Scientist: The target is the rhodanese domain-containing protein from Propionigenium maris: MELTKYSDIIEKQEDKFDVEKEEALRLITDPNVVVLDVRTPEEIAEVPSLVEDPLNINYYDEDFESKIEELNREGEYLVVCRSGNRSMRTCFMMEAKGFKKLYNLKDGMDGCNA

The starting nanobody, numbered sequentially like the target, is: QVQLQESGGGLVQAGGSLRLSCAASGRTSGINTMGWFRQAPGKEREFVTAISWVNGSTNYADSVKGRFTISRDNAKNTAYLQMNSLKPEDTAVYYCAGSYFALTSREERYQYWGQGTQVTVSS

Predicted starting complex, target first:
């Protein structure tokens, strides 16, 4: 009997989109890169994003996914959150929706400010 | 950051025409929608029209349908608003706005705004 878990066949590479702090800082100097910050407004008020005017779509909003679906699929996005987890999940969701140029800030804003 | 610069506003007689331009510069590659809003004295800002940067689809407020035409020149990162058959009630400050979101009339979906250009339509 062959038992193969579906997850073993299509295993996600959790670090697939990950970039370290140095690459993220390089990316934000590129005018083509959109910083997508998926933290709450309160979190952003306490710890500013990588750029002064990020695109903020709150991960916990009921319309989070529909807002993501309305973004330009051809855009280039550096996705950030506090620890890197919400942004990582966001990258996988965006890839599934046909987005092509995605980066996840590994360890989130916590890692950048350490 | 995206900077939006409107031009083309001015004074015109009722029945006349004006063409507004909105030039976008800066981090423009993710822009999905460009729109125009207007604010008449003592009134809330209202949606006028928008165009998709991706596929060219348009949306118009009912009050301007058939009189206003939005268009785009993606190579120049510029949106245009042709305003024909102008009426005194079209008098307002016109704002160009840019959005990362798909075509929408919802003001809160626009992240970038120009400073506005005055359009005055005399009787």
């Amino acid at each position: 009997m062959e038992l193969t878990k579906y997850s073993d066949i299509i295993e996600k590479q959790e670090d697939k989109f990950d970039v370290e702090k140095e690459e993220a800082l390089r990316l934000i100097t590129d005018p083509n890169v959109v910083v997508l910050d998926v933290r709450t407004p309160e979190e952003i008020a306490e710890v500013p994003s990588l750029v002064e005017d990020p695109l903020n779509i709150n991960y916990y909003d009921e319309d989070f996914e529909s807002k993501i679906e309305e973004l330009n699929r051809e855009g280039e996005y550096l996705v950030v959150c506090r620890s890197g987890n919400r942004s990582m999940r966001t990258c996988f969701m965006m890839e599934a929706k046909g987005f092509k140029k995605l980066y996840n800030l590994k360890d989130g804003m916590d890692g950048c400010n350490a | 950051q995206v900077q939006l610069q409107e031009s083309g506003g001015g004074l015109v007689q009722a029945g006349g025409s004006l063409r507004l331009s909105c030039a976008a510069s800066g981090r423009t590659s993710g822009i999905n929608t460009m729109g125009w809003f207007r604010q008449a004295p003592g009134k809330e800002r209202e949606f006028v029209t928008a165009i998709s940067w991706v596929n060219g689809s348009t949306n118009y407020a009912d009050s301007v349908k058939g009189r206003f035409t939005i268009s785009r020149d993606n190579a120049k990162n510029t949106a245009y608003l042709q305003m024909n058959s102008l009426k005194p009630e079209d008098t307002a400050v016109y704002y160009c706005a840019g959005s990362y979101f798909a075509l929408t009339s919802r003001e809160e979906r626009y992240q970038y705004w120009g400073q506005g250009t005055q359009v005055t339509v005399s009787s």

Colleague: All structures and mutation effects here are inferred from computer predictions, not measured.

Scientist: What does R109→H do in the nanobody's CDR3?

Colleague: It lowers predicted affinity. Neither the starting design nor this variant has a reliable pose, so the comparison is uncertain and no contact explains it.

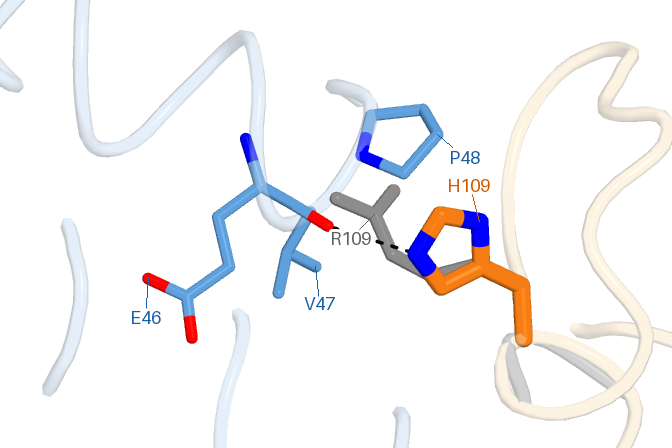
R109→H, with the old binder laid onto the new pose, shows the old side chain in gray, the new in orange and target E46, V47 and P48 in blue. Only one of the repeated predictions is pictured each time, with dashes for its possible hydrogen bonds; the text goes by what most predictions agree on, which may be fewer bonds.

Scientist: And G30→E, in CDR1?

Colleague: Predicted affinity is lower than for the start. Glutamate adds charge and restricts a flexible backbone, but with the placement still uncertain, I can't say whether either matters.

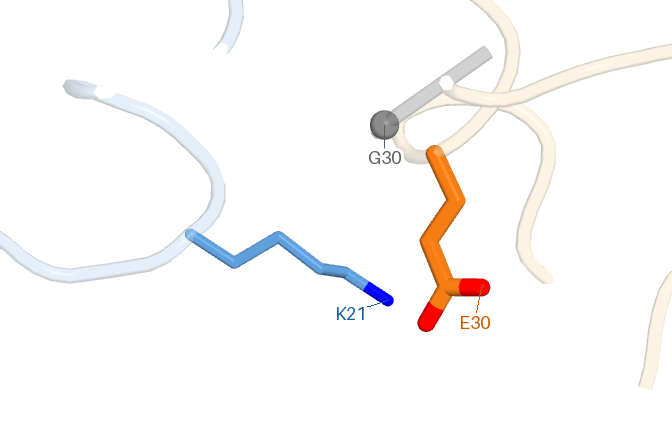
G30→E near target K21, with the old binder laid onto the new pose.

Scientist: What about I31→P next door?

Colleague: That also gives lower predicted affinity. Proline stiffens a loop, though again there is no trustworthy pose to interpret. The starting design remains the current lead.

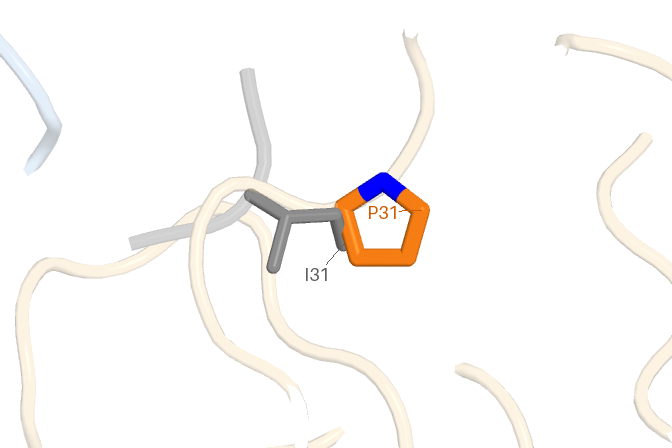
I31→P, with no target residue close enough to be drawn.

Scientist: How does S29→G fare in the same loop?

Colleague: Predicted affinity is much higher, and this becomes the current lead. A well-defined pose appears, with the backbone of G29 hydrogen bonding to the backbone of target P31. Having no side chain, glycine may let CDR1 bend or approach the target in a way serine cannot.

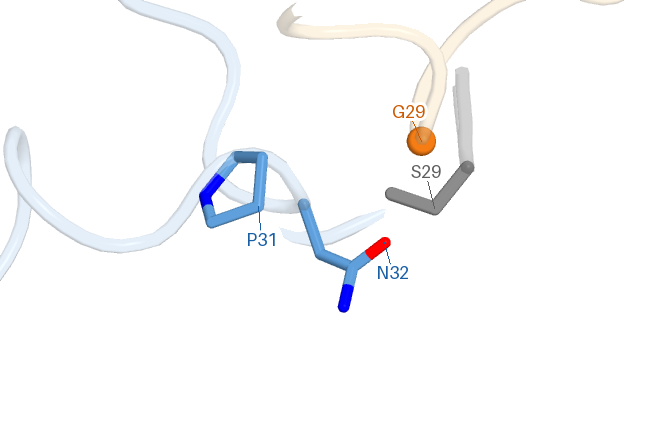
S29→G beside target P31 and N32.

Scientist: With that glycine in place, what comes of A102→N in CDR3?

Colleague: Predicted affinity rises, so the current lead takes this mutation too. Alanine already rests against target E70 and shares a backbone hydrogen bond with it. Asparagine keeps both and adds hydrogen bonds to the backbone of target E70 and L71. Its short amide seems well matched to that exposed backbone, even though binder N32 loses its own bond to E70.

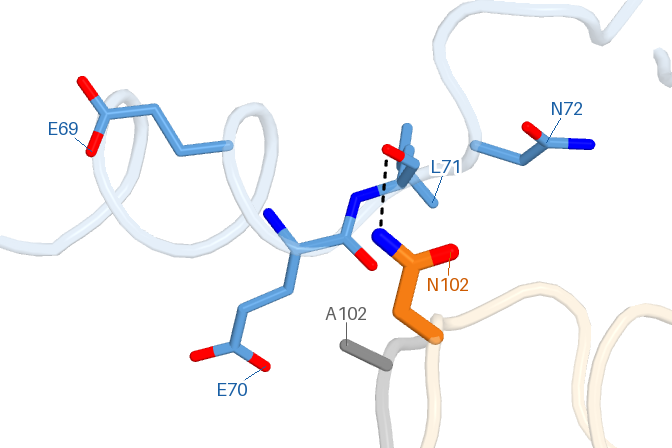
A102→N with target E69, E70, L71 and N72.

Scientist: Suppose the binder's CDR1 gets N32→D.

Colleague: Then predicted affinity falls sharply. The asparagine touches target N72 and hydrogen bonds to it, while aspartate only touches it. The shapes are similar, but aspartate's side chain cannot donate a hydrogen bond, and its negative charge may be unwelcome near target E70.

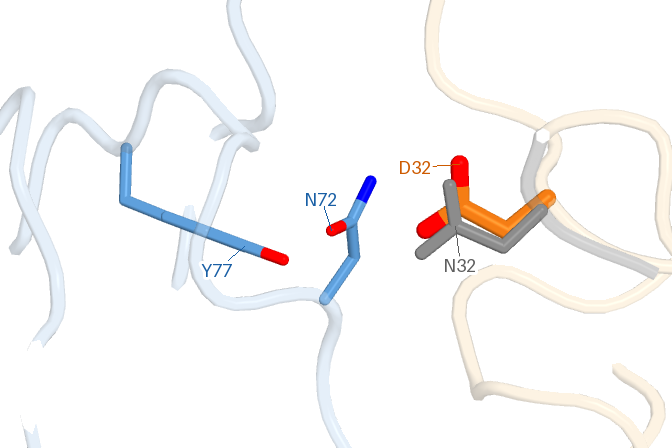
Binder N32→D with target N72 and Y77.

Scientist: What happens with N102→Q?

Colleague: It comes out below the current lead in predicted affinity. Glutamine retains the backbone pairing and packing with target E70, but loses the additional bonds to the backbone of E70 and L71. One more carbon probably puts the amide out of position. Elsewhere, binder R27 loses a bond to target D30, and binder F101 leaves target L55.

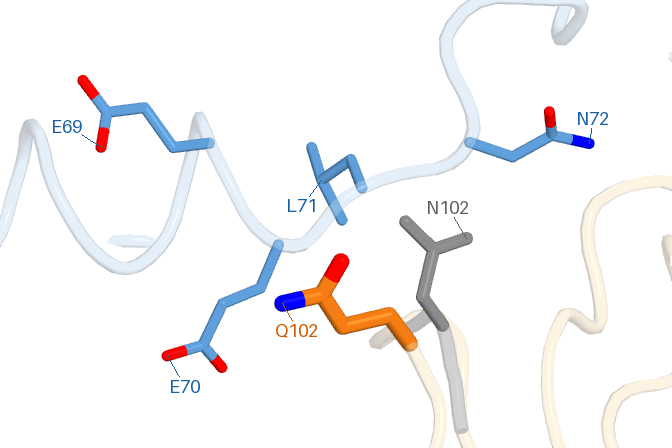
N102→Q with target E69, E70, L71 and N72.

Scientist: And R27→Q, back in CDR1?

Colleague: Predicted affinity drops. Arginine lies against target P31 and hydrogen bonds to the backbone of target I28, D30 and V33, whereas glutamine makes no lasting contact. The site appears to need arginine's reach and its ability to donate to several carbonyl oxygens at once.

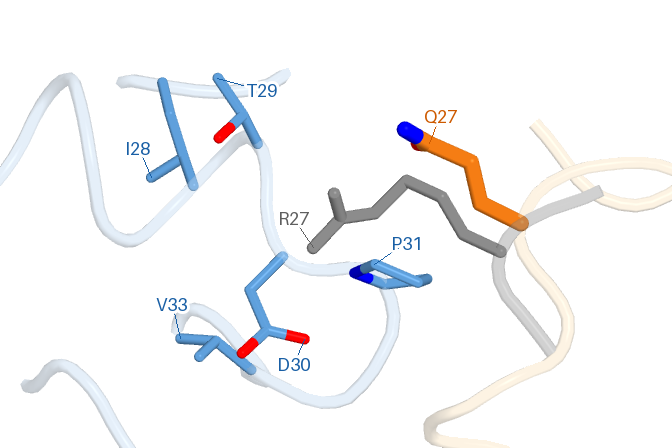
R27→Q with target I28, T29, D30, P31 and V33.

Scientist: What does G29→S do, now that the binder has N102?

Colleague: It makes predicted affinity much lower, and the pose turns unreliable again. In this comparison the glycine only grazes target P31 and N32, so its value probably lies in the loop shape or close approach it permits. N102 does not make up for its loss.

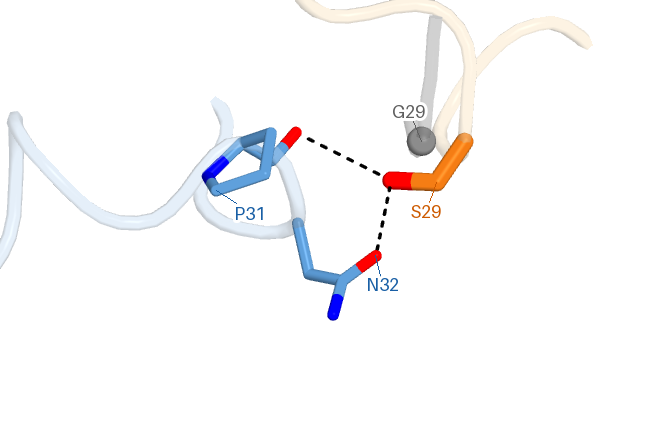
G29→S beside target P31 and N32.

Scientist: How about Y112→K in CDR3?

Colleague: Predicted affinity is about the same, so the current lead stands. Tyrosine sits against target D53, and lysine forms a salt bridge with it instead. Meanwhile, binder R27 and N102 lose bonds to the backbone of target D30 and E70, respectively, and binder F101 loses target L55. Those losses may cancel whatever the charge pair offers.

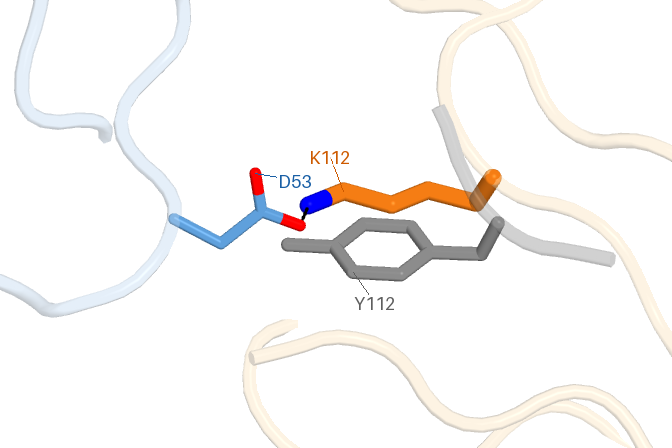
Y112→K beside target D53.

Scientist: What is the effect of F101→L, also in CDR3?

Colleague: There is a large fall in predicted affinity. Phenylalanine spans target L55, I57, K67, E70 and L71, but leucine reaches only E70. Nearby contacts rearrange too, with binder Y100 leaving target V34. Hydrophobicity alone seems insufficient for a patch that a broad, flat ring can cover.

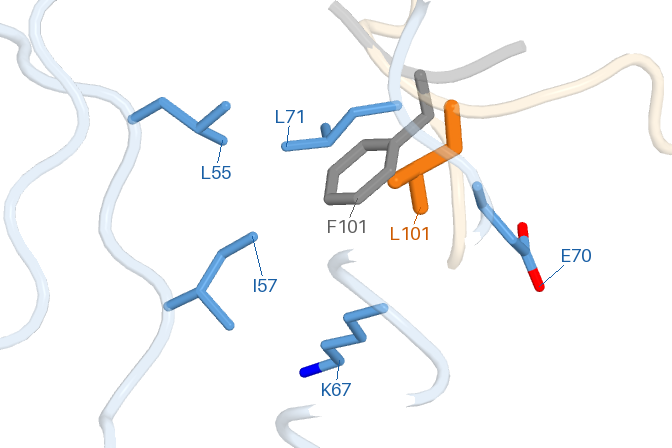
F101→L with target L55, I57, K67, E70 and L71.

Scientist: And Y112→F?

Colleague: This variant has higher predicted affinity and becomes the current lead. The ring still lies against target D53, and binder Y100 gains a hydrogen bond to that residue's backbone. Removing the hydroxyl may let the neighboring rings settle better, so the benefit could be indirect.

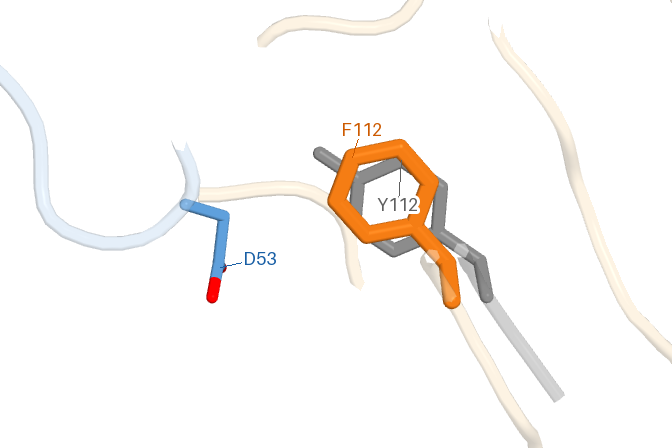
Y112→F beside target D53.

Scientist: What does N102→F do on that background?

Colleague: Predicted affinity is far lower. In the current lead, asparagine packs against target E70 and bonds to the backbone of E70 and N72. Phenylalanine keeps only the backbone pairing with E70. A bulky ring without polar groups looks ill suited here, and the disturbance spreads, with binder Y100 losing its bond to target D53.

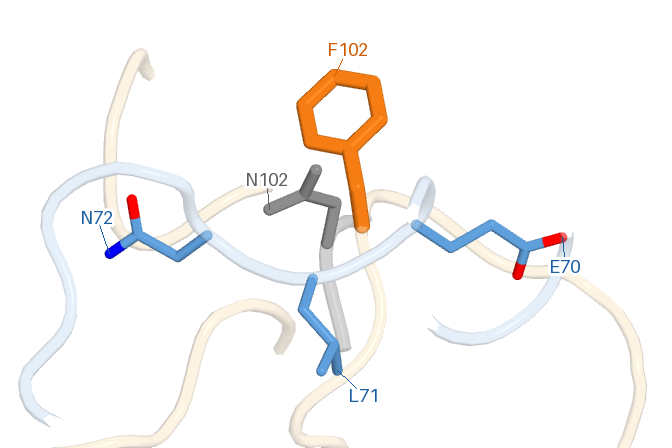
N102→F with target E70, L71 and N72.

Scientist: What about G29→R?

Colleague: Predicted affinity goes down steeply. Arginine touches target P31 and N32, but glycine's backbone hydrogen bond to P31 is gone, and binder Q1 leaves target E52. Together with the serine result, this suggests that even a small side chain interferes with how CDR1 sits.

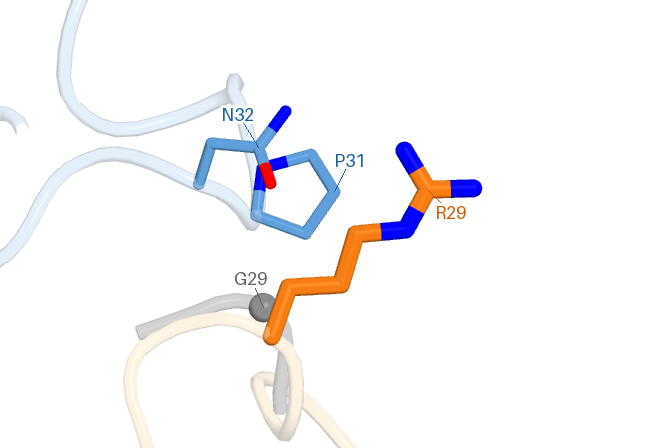
G29→R beside target P31 and N32.

Scientist: How does F101→G turn out?

Colleague: Much lower in predicted affinity, with no dependable pose. Glycine removes the ring that covers target L55, I57, K67, E70 and L71, and may loosen CDR3 as well. As with leucine, the result points to that ring being an anchor.

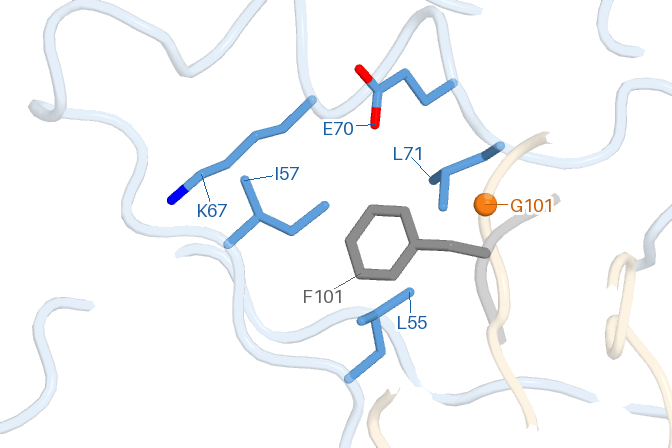
F101→G with target L55, I57, K67, E70 and L71.

Scientist: And its neighbor, with Y100→W?

Colleague: That reduces predicted affinity. Tyrosine packs against target V34 and L55 and hydrogen bonds to the backbone of D53. Tryptophan keeps the packing and extends it to P54, but loses the bond. Binder F112 also leaves D53, and binder R27 and N102 give up hydrogen bonds. The larger ring may be pushing its neighbors out of place.

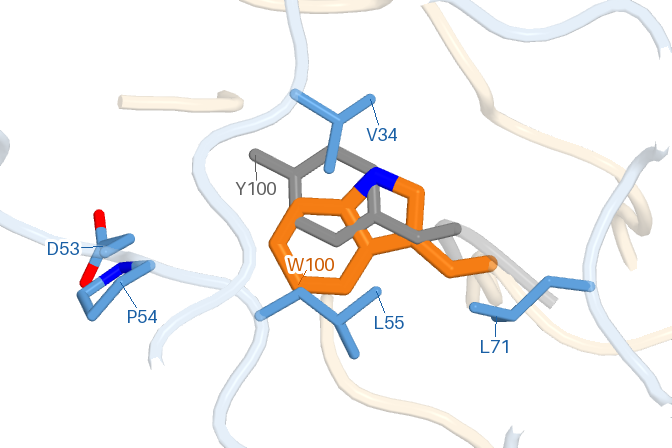
Y100→W with target V34, D53, P54, L55 and L71.

Scientist: What follows from N102→P?

Colleague: A much lower predicted affinity. Proline still touches target E70, but the hydrogen bonds to E70 and N72 vanish, including the backbone pairing that alanine, glutamine and phenylalanine all keep. Proline has neither a backbone NH nor a polar side chain, which probably explains the loss.

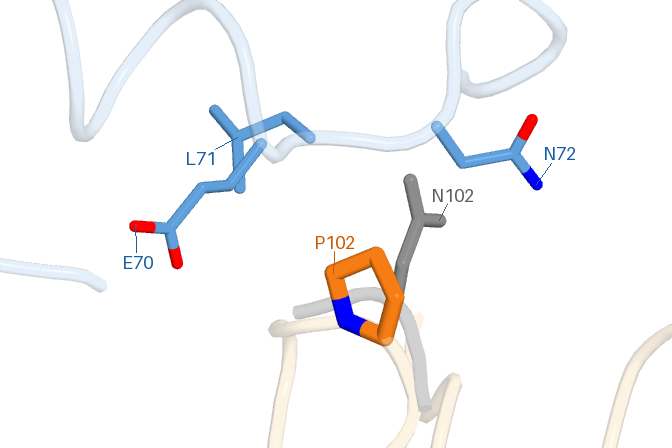
N102→P with target E70, L71 and N72.

Scientist: What does F101→Y do?

Colleague: It raises predicted affinity, making this the current lead. Tyrosine covers the same target residues as phenylalanine: L55, I57, K67, E70 and L71. Binder R27 gains a contact with target V51, but no hydrogen bond appears for the added hydroxyl, so the contacts don't clearly explain the gain.

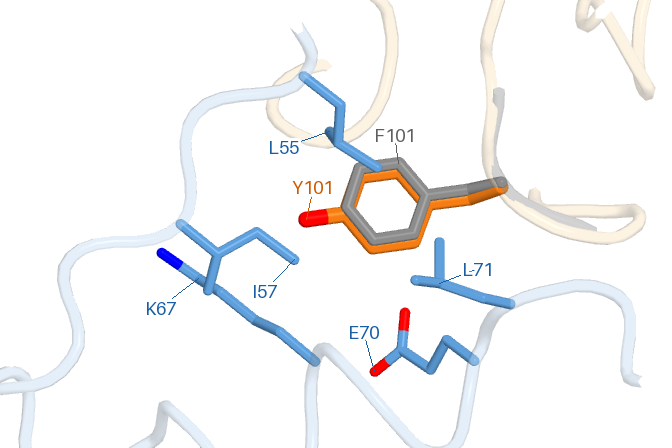
F101→Y with target L55, I57, K67, E70 and L71.

Scientist: Which design is best overall?

Colleague: The one combining S29→G, F101→Y, A102→N and Y112→F. Its predicted affinity is far higher than the start's, and its modelled interface is well defined. The sequence is: QVQLQESGGGLVQAGGSLRLSCAASGRTGGINTMGWFRQAPGKEREFVTAISWVNGSTNYADSVKGRFTISRDNAKNTAYLQMNSLKPEDTAVYYCAGSYYNLTSREERYQFWGQGTQVTVSS

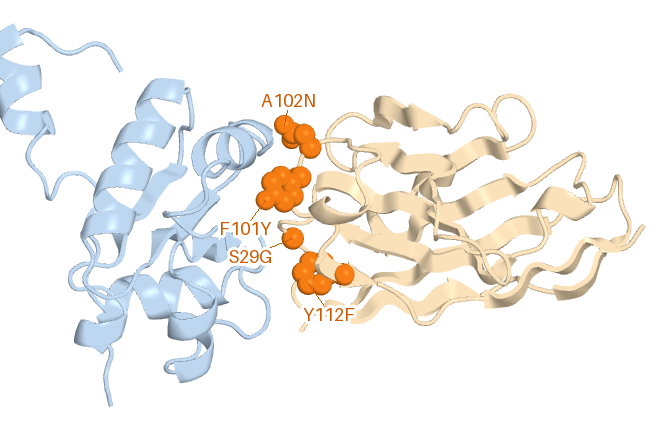
The whole final complex, with the target in pale blue, the binder in pale orange and side chains that differ from the start as orange spheres.

Scientist: So what does this target want from a binder?

Colleague: The predictions favor aromatic packing flanked by hydrogen bonds to the target's backbone. In CDR3, position 101 needs an aromatic ring, preferably tyrosine, over target L55, I57, K67, E70 and L71. Binder Y100 covers target V34 and L55 while bonding to the backbone of D53, and phenylalanine does best of those tried at 112, against D53. Position 102 favors asparagine, whose short amide suits the backbone of target E70 to N72.

In CDR1, they favor arginine at 27 for the backbone of target I28, D30 and V33, and glycine at 29, which joins binder G30 in backbone bonding to target P31. Binder R109 forms a salt bridge with target E70, despite lying near the like-charged K67, and framework Q1 and V2 bond to target D53, though the variants don't establish what these contacts are worth.

The predictions argue against a side chain at binder position 29, a shorter neutral one at 27, aspartate at 32, tryptophan at 100, losing the ring at 101, and anything longer, bulkier or proline-like at 102. An added contact or salt bridge seems to bring no predicted gain when it costs hydrogen bonds to the target's backbone.